Mutating a minibinder against an antitermination protein

The target was an antitermination protein from Alphaproteobacteria.

Target sequence: MNPKHALTRLATRISRYEDTVGGGQGVITWDDVAGAMPKSTLQSLMIRVKWSGENRFWEDLVWWALREIWPKDWKTQDPRRAQRLIELALRDWIDPGICHRCGGHEIDGRTVIRTRNKNQPIRSCPVCQGTGIRRPRSGRSMAKTIGVDEKTWRDIWRDRFAQLEATLNSLESQALKTLEKNLKGEKNDSMQK

Starting binder sequence: LSFLDKIFGSKLTPEELKRLSRFSVQEFWDMLEKAGGEDLSDEEIEKAFEEIFEIRQKFKKRR

The two are predicted to dock like this:
């Protein structure tokens, strides 16, 4: 990932500079981001790997995720499959993939496909519903990935995967909120001093 | 003896610990399975992960 593109994506997501009194003082650098990281090591690694593209931290992210988001009520069941599921949830959370129908072709904030209807030649992609994001893997594919049959996937692991996804999204939201707050405080301190 | 020492049947040298500290999660699992990890209880596996995690943190702090 291009570092300038990654920084622009992060800045857009955190909505940080609307309170800035000077235009030049609203520019965020990677040094600013480094100083504003959450105290949580897991949350910092999530930002570094997903948002700044620092792939060298991938293995640390996996280790910290296993320590922090491995639910206690799973620890007495098949920890090998739990580890595989957590790694899979991390990979999907970082890069969910591009919808194969629309190919991520975006117009006005929604992904689209070309239709044969002359009155509506372009419409929101019905496969991804305009998100551009690949649909979730099939239960058969997921079951194979973690080494269980499809019934075991449906009965035990599918809800656990959804729980992991919700946890990762919540932690990301918390991490980005913390980053925004800290960046705002750093700018205010610098302007006052 | 650490719990990892017990699993592997001997006291791990500092060099072996440094090598373990660089393992991916998958590599650590593969090693546990070779050392009889299929016979380990879930509690034993959790302790092994706690110990390797702490070893990783010690070696990371030294850069």
């Amino acid at each position: 990932m291009n570092p300038k593109h990654a920084l622009t994506r992060l800045a857009t997501r955190i909505s940080r500079y609307e309170d800035t009194v000077g235009g030049g003082q609203g520019v965020i650098t990677w040094d600013d981001v480094a100083g504003a990281m959450p105290k949580s090591t897991l949350q910092s690694l999530m930002i570094r790997v997903k948002w700044s593209g620092e792939n060298r931290f991938w293995e640390d992210l996996v280790w910290w995720a296993l320590r922090e988001i491995w639910p206690k009520d799973w620890k007495t069941q098949d920890p090998r499959r739990a580890q595989r599921l957590i790694e899979l949830a991390l990979r999907d959370w970082i890069d969910p993939g591009i919808c194969h129908r629309c190919g991520g072709h975006e117009i006005d904030g929604r992904t689209v496909i070309r239709t044969r209807n002359k009155n509506q030649p372009i419409r929101s992609c019905p496969v991804c519903q305009g998100t551009g994001i690949r649909r979730p893997r099939s239960g058969r594919s997921m079951a194979k990935t973690i080494g269980v049959d499809e019934k075991t996937w449906r009965d035990i692991w599918r809800d656990r995967f959804a729980q992991l996804e919700a946890t990762l999204n919540s932690l990301e939201s918390q991490a980005l909120k913390t980053l925004e707050k800290n960046l705002k405080g750093e700018k205010n301190d610098s302007m006052q001093k | 003896l650490s719990f990892l020492d017990k699993i592997f049947g001997s006291k791990l040298t500092p060099e072996e610990l440094k090598r373990l500290s660089r393992f991916s999660v998958q590599e650590f699992w593969d090693m546990l399975e070779k050392a009889g990890g299929e016979d380990l209880s879930d509690e034993e596996i959790e302790k092994a992960f706690e110990e390797i995690f702490e070893i990783r943190q010690k070696f990371k702090k030294r850069r």

Every structure, gain, loss and unchanged result described here was computed rather than measured.

The first design carried Asp42Ala, in helix 4 of the binder, where the aspartate had rested against target Pro79. This variant was predicted to bind far better and became the baseline. The alanine lay against target Thr76 instead. Removing a charge that had no salt-bridge partner may have made it easier to approach this target loop.

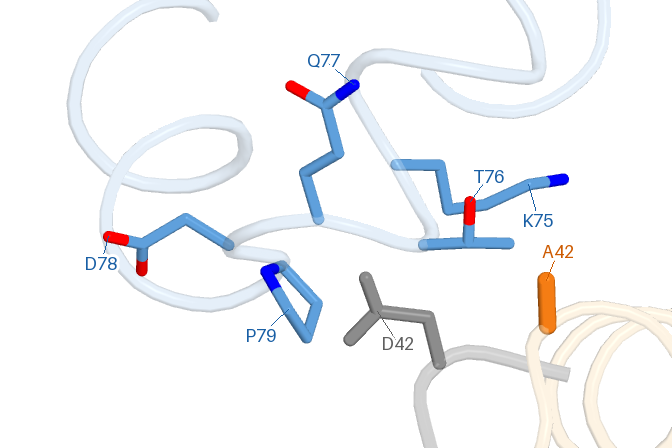
Asp42Ala beside target residues Lys75 to Pro79, with the old side chain gray, the new one orange and the target's residues blue. Throughout, dashed lines are the polar contacts of just the one model drawn; the text follows the consensus of the predictions, so the two can differ.

Next came Ala42Gln + Phe49Tyr. Binder Ala42 had touched target Thr76, and Phe49 had lain among target Trp63, Leu66, Arg67 and Lys75. Introducing the pair sharply lowered predicted binding. Gln42 reached target Lys75, while Tyr49 lost that neighbor, kept the others and hydrogen-bonded to the Trp63 backbone. Binder Val25 also lost a backbone hydrogen bond to target Glu59. Either larger side chain could have disturbed the fit.

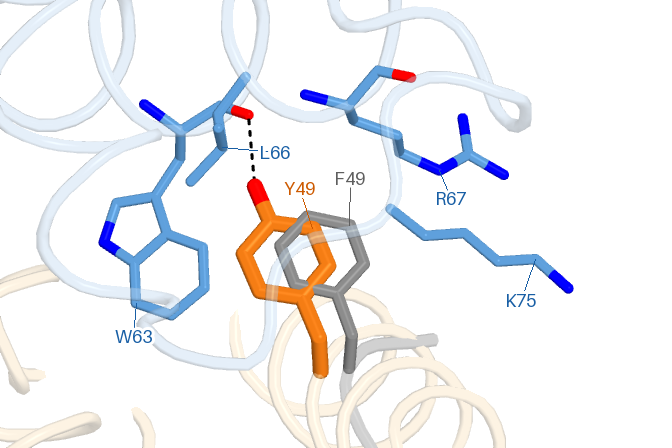
Phe49Tyr with target Trp63, Leu66, Arg67 and Lys75.

Phe49Val + Arg56Asn replaced the same phenylalanine along with an arginine that had formed a salt bridge with target Asp60 and leaned on Trp63. Computed binding was much lower, and the baseline stood. The binder could not be placed reliably, so there were no new contacts to read. Both mutations shortened side chains around target Trp63, and either might have removed needed support.

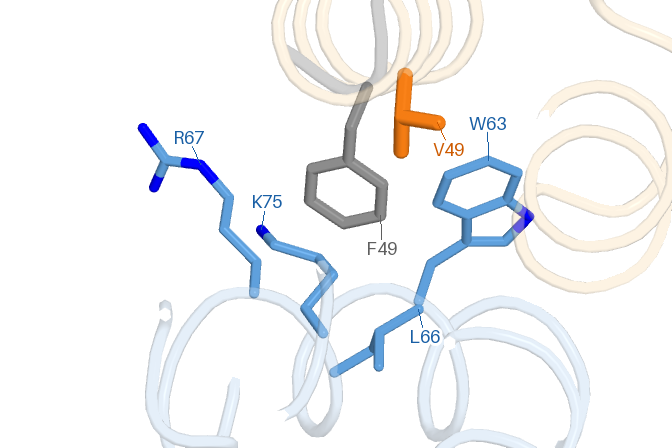
Phe49Val laid onto the baseline pose, with target Trp63, Leu66, Arg67 and Lys75.

In Gln26Lys + Ala42Ser, the old glutamine had only grazed target Arg80 and Gln83, and the alanine had met Thr76. With both applied, binding was expected to stay about the same, and neither was kept. Lys26 brushed target Arg80, Ser42 brushed target Gln77, and the bond from binder Val25 to target Glu59 disappeared. Such light contacts probably contributed little.

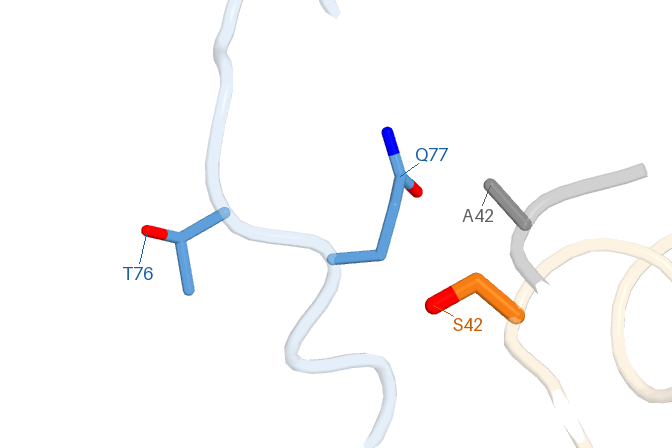
Ala42Ser with target Thr76 and Gln77.

Ser24Asp + Trp29Glu changed a loop serine next to target Glu59 and a helix 3 tryptophan that had covered target Pro79, Arg80 and Gln83. The variant was predicted to bind far worse and was dropped. No dependable bound arrangement emerged. Loss of the broad ring and repulsion between Asp24 and target Glu59 were both plausible causes, and this design could not separate them.

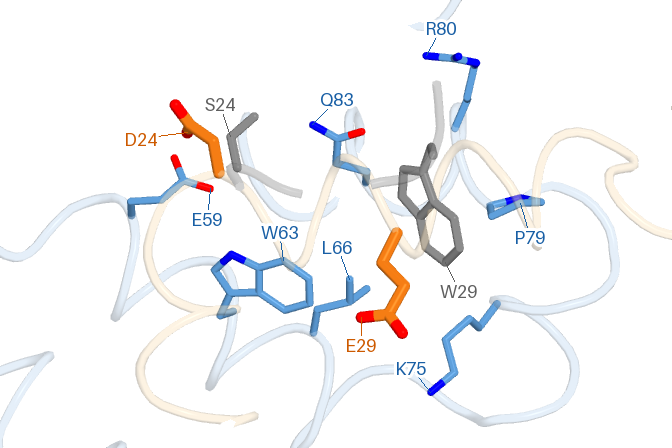
Ser24Asp + Trp29Glu laid onto the baseline pose, with target Glu59, Trp63, Pro79, Arg80 and Gln83 among the residues drawn.

Ile52Ala trimmed a helix 4 side chain that had touched target Trp63. Introducing it raised predicted binding, and it joined Asp42Ala in the baseline. Alanine still reached the tryptophan, although the bond between binder Val25 and target Glu59 was lost. A methyl group may have left the large ring more room, and alanine also suits a helix better than isoleucine does.

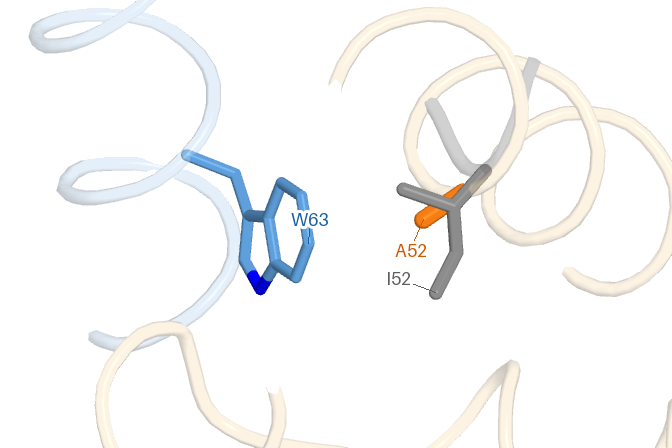
Ile52Ala with target Trp63.

Glu50Asn removed a glutamate that had paired with target Arg67. Modelled binding held steady, and the baseline was unchanged. The asparagine only skimmed the arginine, but binder Glu54 formed a salt bridge with it, perhaps compensating from one helical turn away.

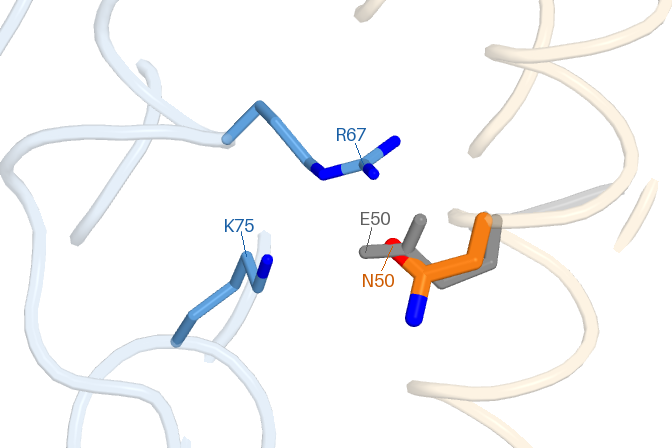
Glu50Asn with target Arg67 and Lys75.

Asp30Arg reversed the charge of a residue that had made a salt bridge with target Arg80. With this mutation, predicted binding remained much as before, and it was not carried forward. The new arginine found no lasting partner on the target. Binder Glu33, which had also paired with Arg80 in the starting design, may have made this bridge dispensable.

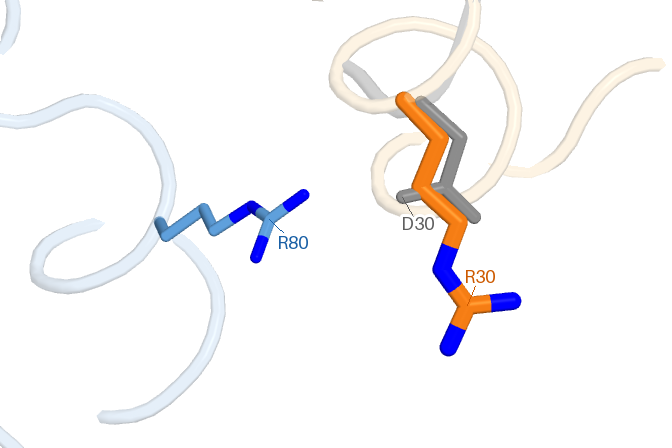
Asp30Arg with target Arg80.

Ala52Tyr put an aromatic ring where the alanine had met target Trp63. The variant was a far poorer binder in the prediction and was set aside. Its position on the target was uncertain. Given the earlier gain from shrinking isoleucine, the likely explanation was that tyrosine did not fit beside the tryptophan.

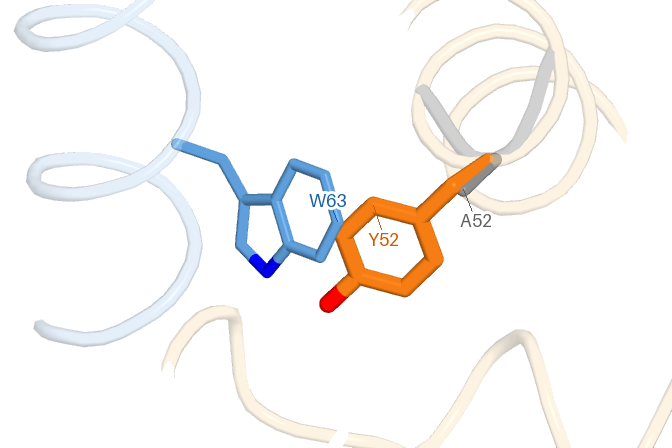
Ala52Tyr laid onto the baseline pose, with target Trp63.

Ile45Gln + Gln57Glu altered two helix 4 residues that had rested on target Pro79 and Trp64, respectively. Introducing them increased computed binding, and both entered the baseline. Each kept its packing and added a hydrogen bond, Gln45 to the backbone of target Gln77 and Glu57 to Trp64. Either bond, or both, could have accounted for the gain.

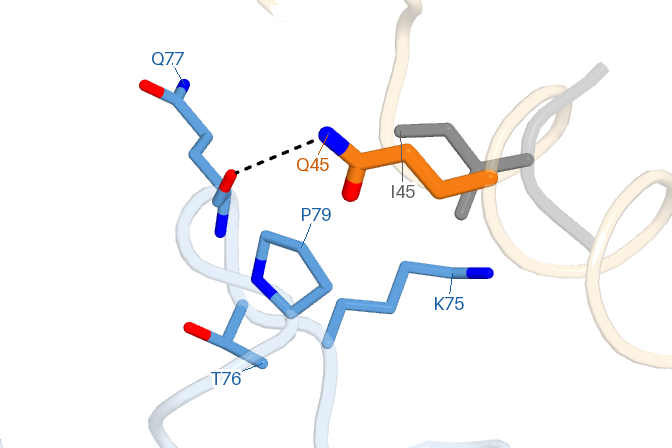
Ile45Gln with target Lys75, Thr76, Gln77 and Pro79.

Ser24Thr added a methyl group to the loop residue lying against target Glu59. Predicted binding was about level, so serine stayed. Threonine made the same contact, suggesting that either small hydroxyl side chain would serve.

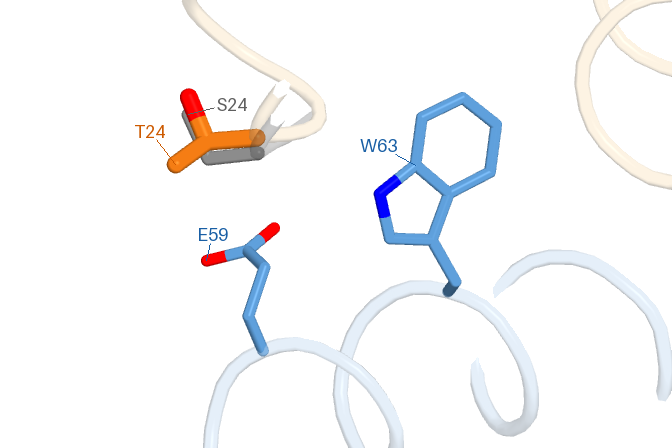
Ser24Thr with target Glu59 and Trp63.

Phe49Met substituted a flexible chain for the ring that now touched target Trp63, Leu66 and Arg67. With it in place, binding was expected to weaken greatly, and the baseline was retained. Methionine reached Trp63 and Leu66 but not Arg67, and binder Gln45 lost its bond to the target Gln77 backbone. Hydrophobicity alone apparently could not replace the flat, rigid ring.

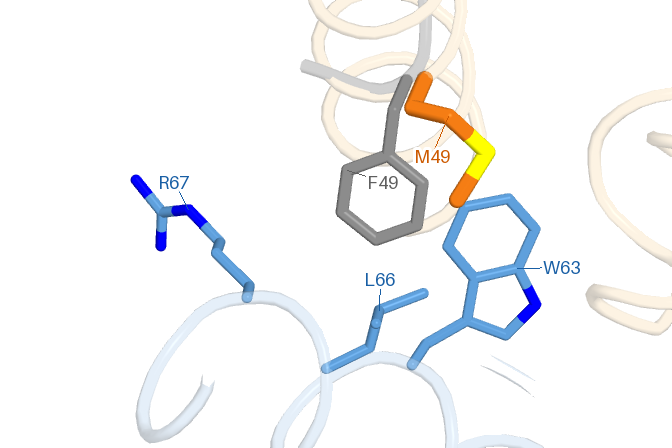
Phe49Met with target Trp63, Leu66 and Arg67.

In Phe28Val + Ala42Ser, the phenylalanine had pressed on target Trp63, while the alanine by now only grazed Thr76. This variant was predicted to bind worse and was discarded. Val28 still touched Trp63 and Ser42 hydrogen-bonded to the Thr76 backbone, but binder Val25 lost contact with target Val62. Since Ala42Ser had appeared in a neutral pair earlier, the missing ring was the likelier cause, though it was not tested alone.

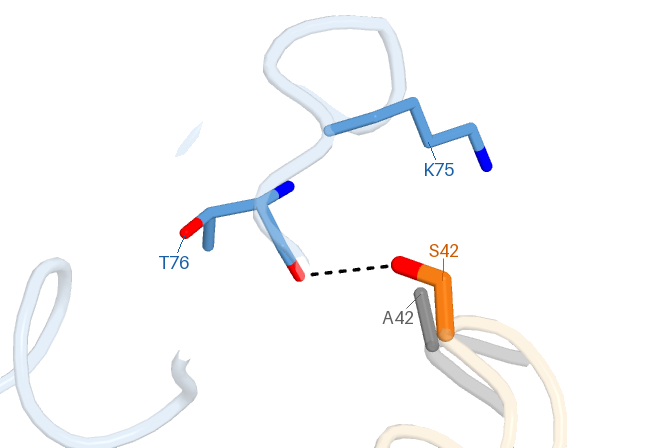
Ala42Ser with target Lys75 and Thr76.

Phe49Tyr was then made by itself, adding a hydroxyl to the ring lodged against target Trp63, Leu66 and Arg67. Introducing it cut predicted binding steeply, so phenylalanine remained. No trustworthy pose was found. The site may have lacked room for the hydroxyl or penalized its burial, which could also have explained the earlier loss with Ala42Gln + Phe49Tyr.

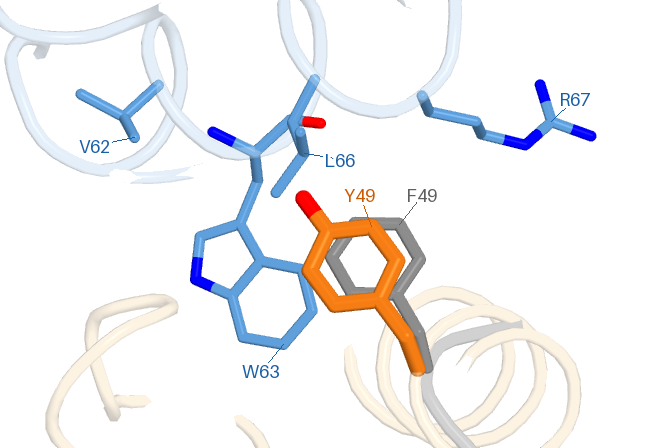
Phe49Tyr laid onto the baseline pose, with target Val62, Trp63, Leu66 and Arg67.

Ala52Gly removed the methyl group that had touched target Trp63. Computed binding was essentially steady, and alanine was retained. Glycine made only faint contact with the ring, so avoiding bulk here seemed to matter more than packing.

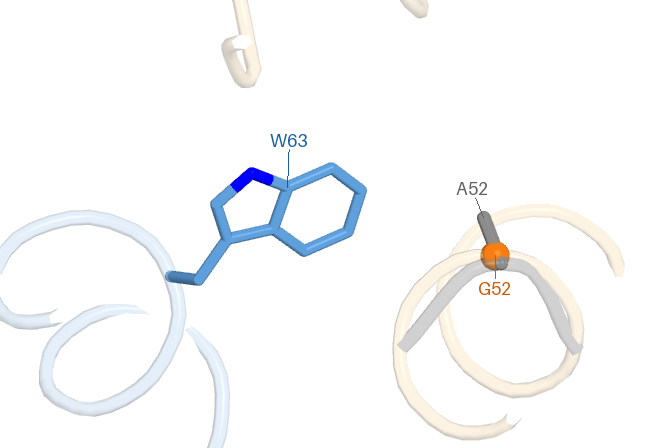
Ala52Gly with target Trp63.

The best design overall carried Asp42Ala + Ile45Gln + Ile52Ala + Gln57Glu. It was predicted to bind far better than the starting binder, and its interface was modelled with confidence.

Final binder sequence: LSFLDKIFGSKLTPEELKRLSRFSVQEFWDMLEKAGGEDLSAEEQEKAFEEAFEIREKFKKRR

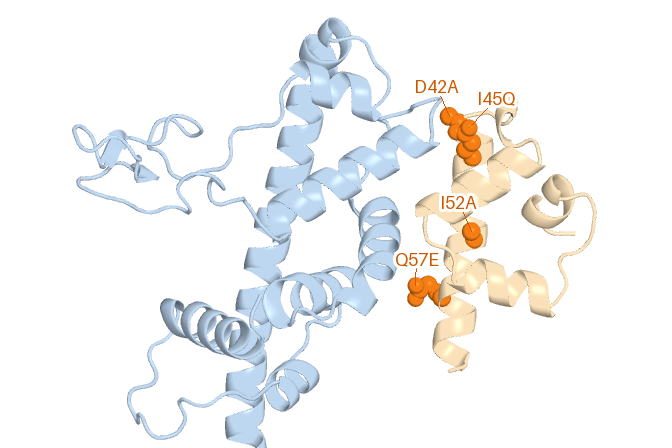
The final complex, with the target pale blue, the binder pale orange and the side chains that differ from the start as orange spheres.

The predictions favored a binder built around target Trp63. Binder Val25, Phe28, Phe49, Ala52, Phe53 and Arg56 surrounded it, and the backbone of Phe23 hydrogen-bonded to it. Position 49 called for phenylalanine, with tyrosine and methionine both costly, while position 52 did best with a small residue, alanine or glycine. Keeping Phe28, Arg56 and Trp29, which covered target Pro79 and Arg80, also looked prudent, though each was changed only as part of a pair.

Around this core, the predictions preferred alanine to aspartate at binder position 42, and favored Gln45 and Glu57 together, with their hydrogen bonds to target Gln77 and Trp64. The salt bridges from binder Asp30 and Glu50 could each be given up at little predicted cost. The clearest things to avoid were bulk at position 52, a return to aspartate at 42 and replacement of the phenylalanine at 49.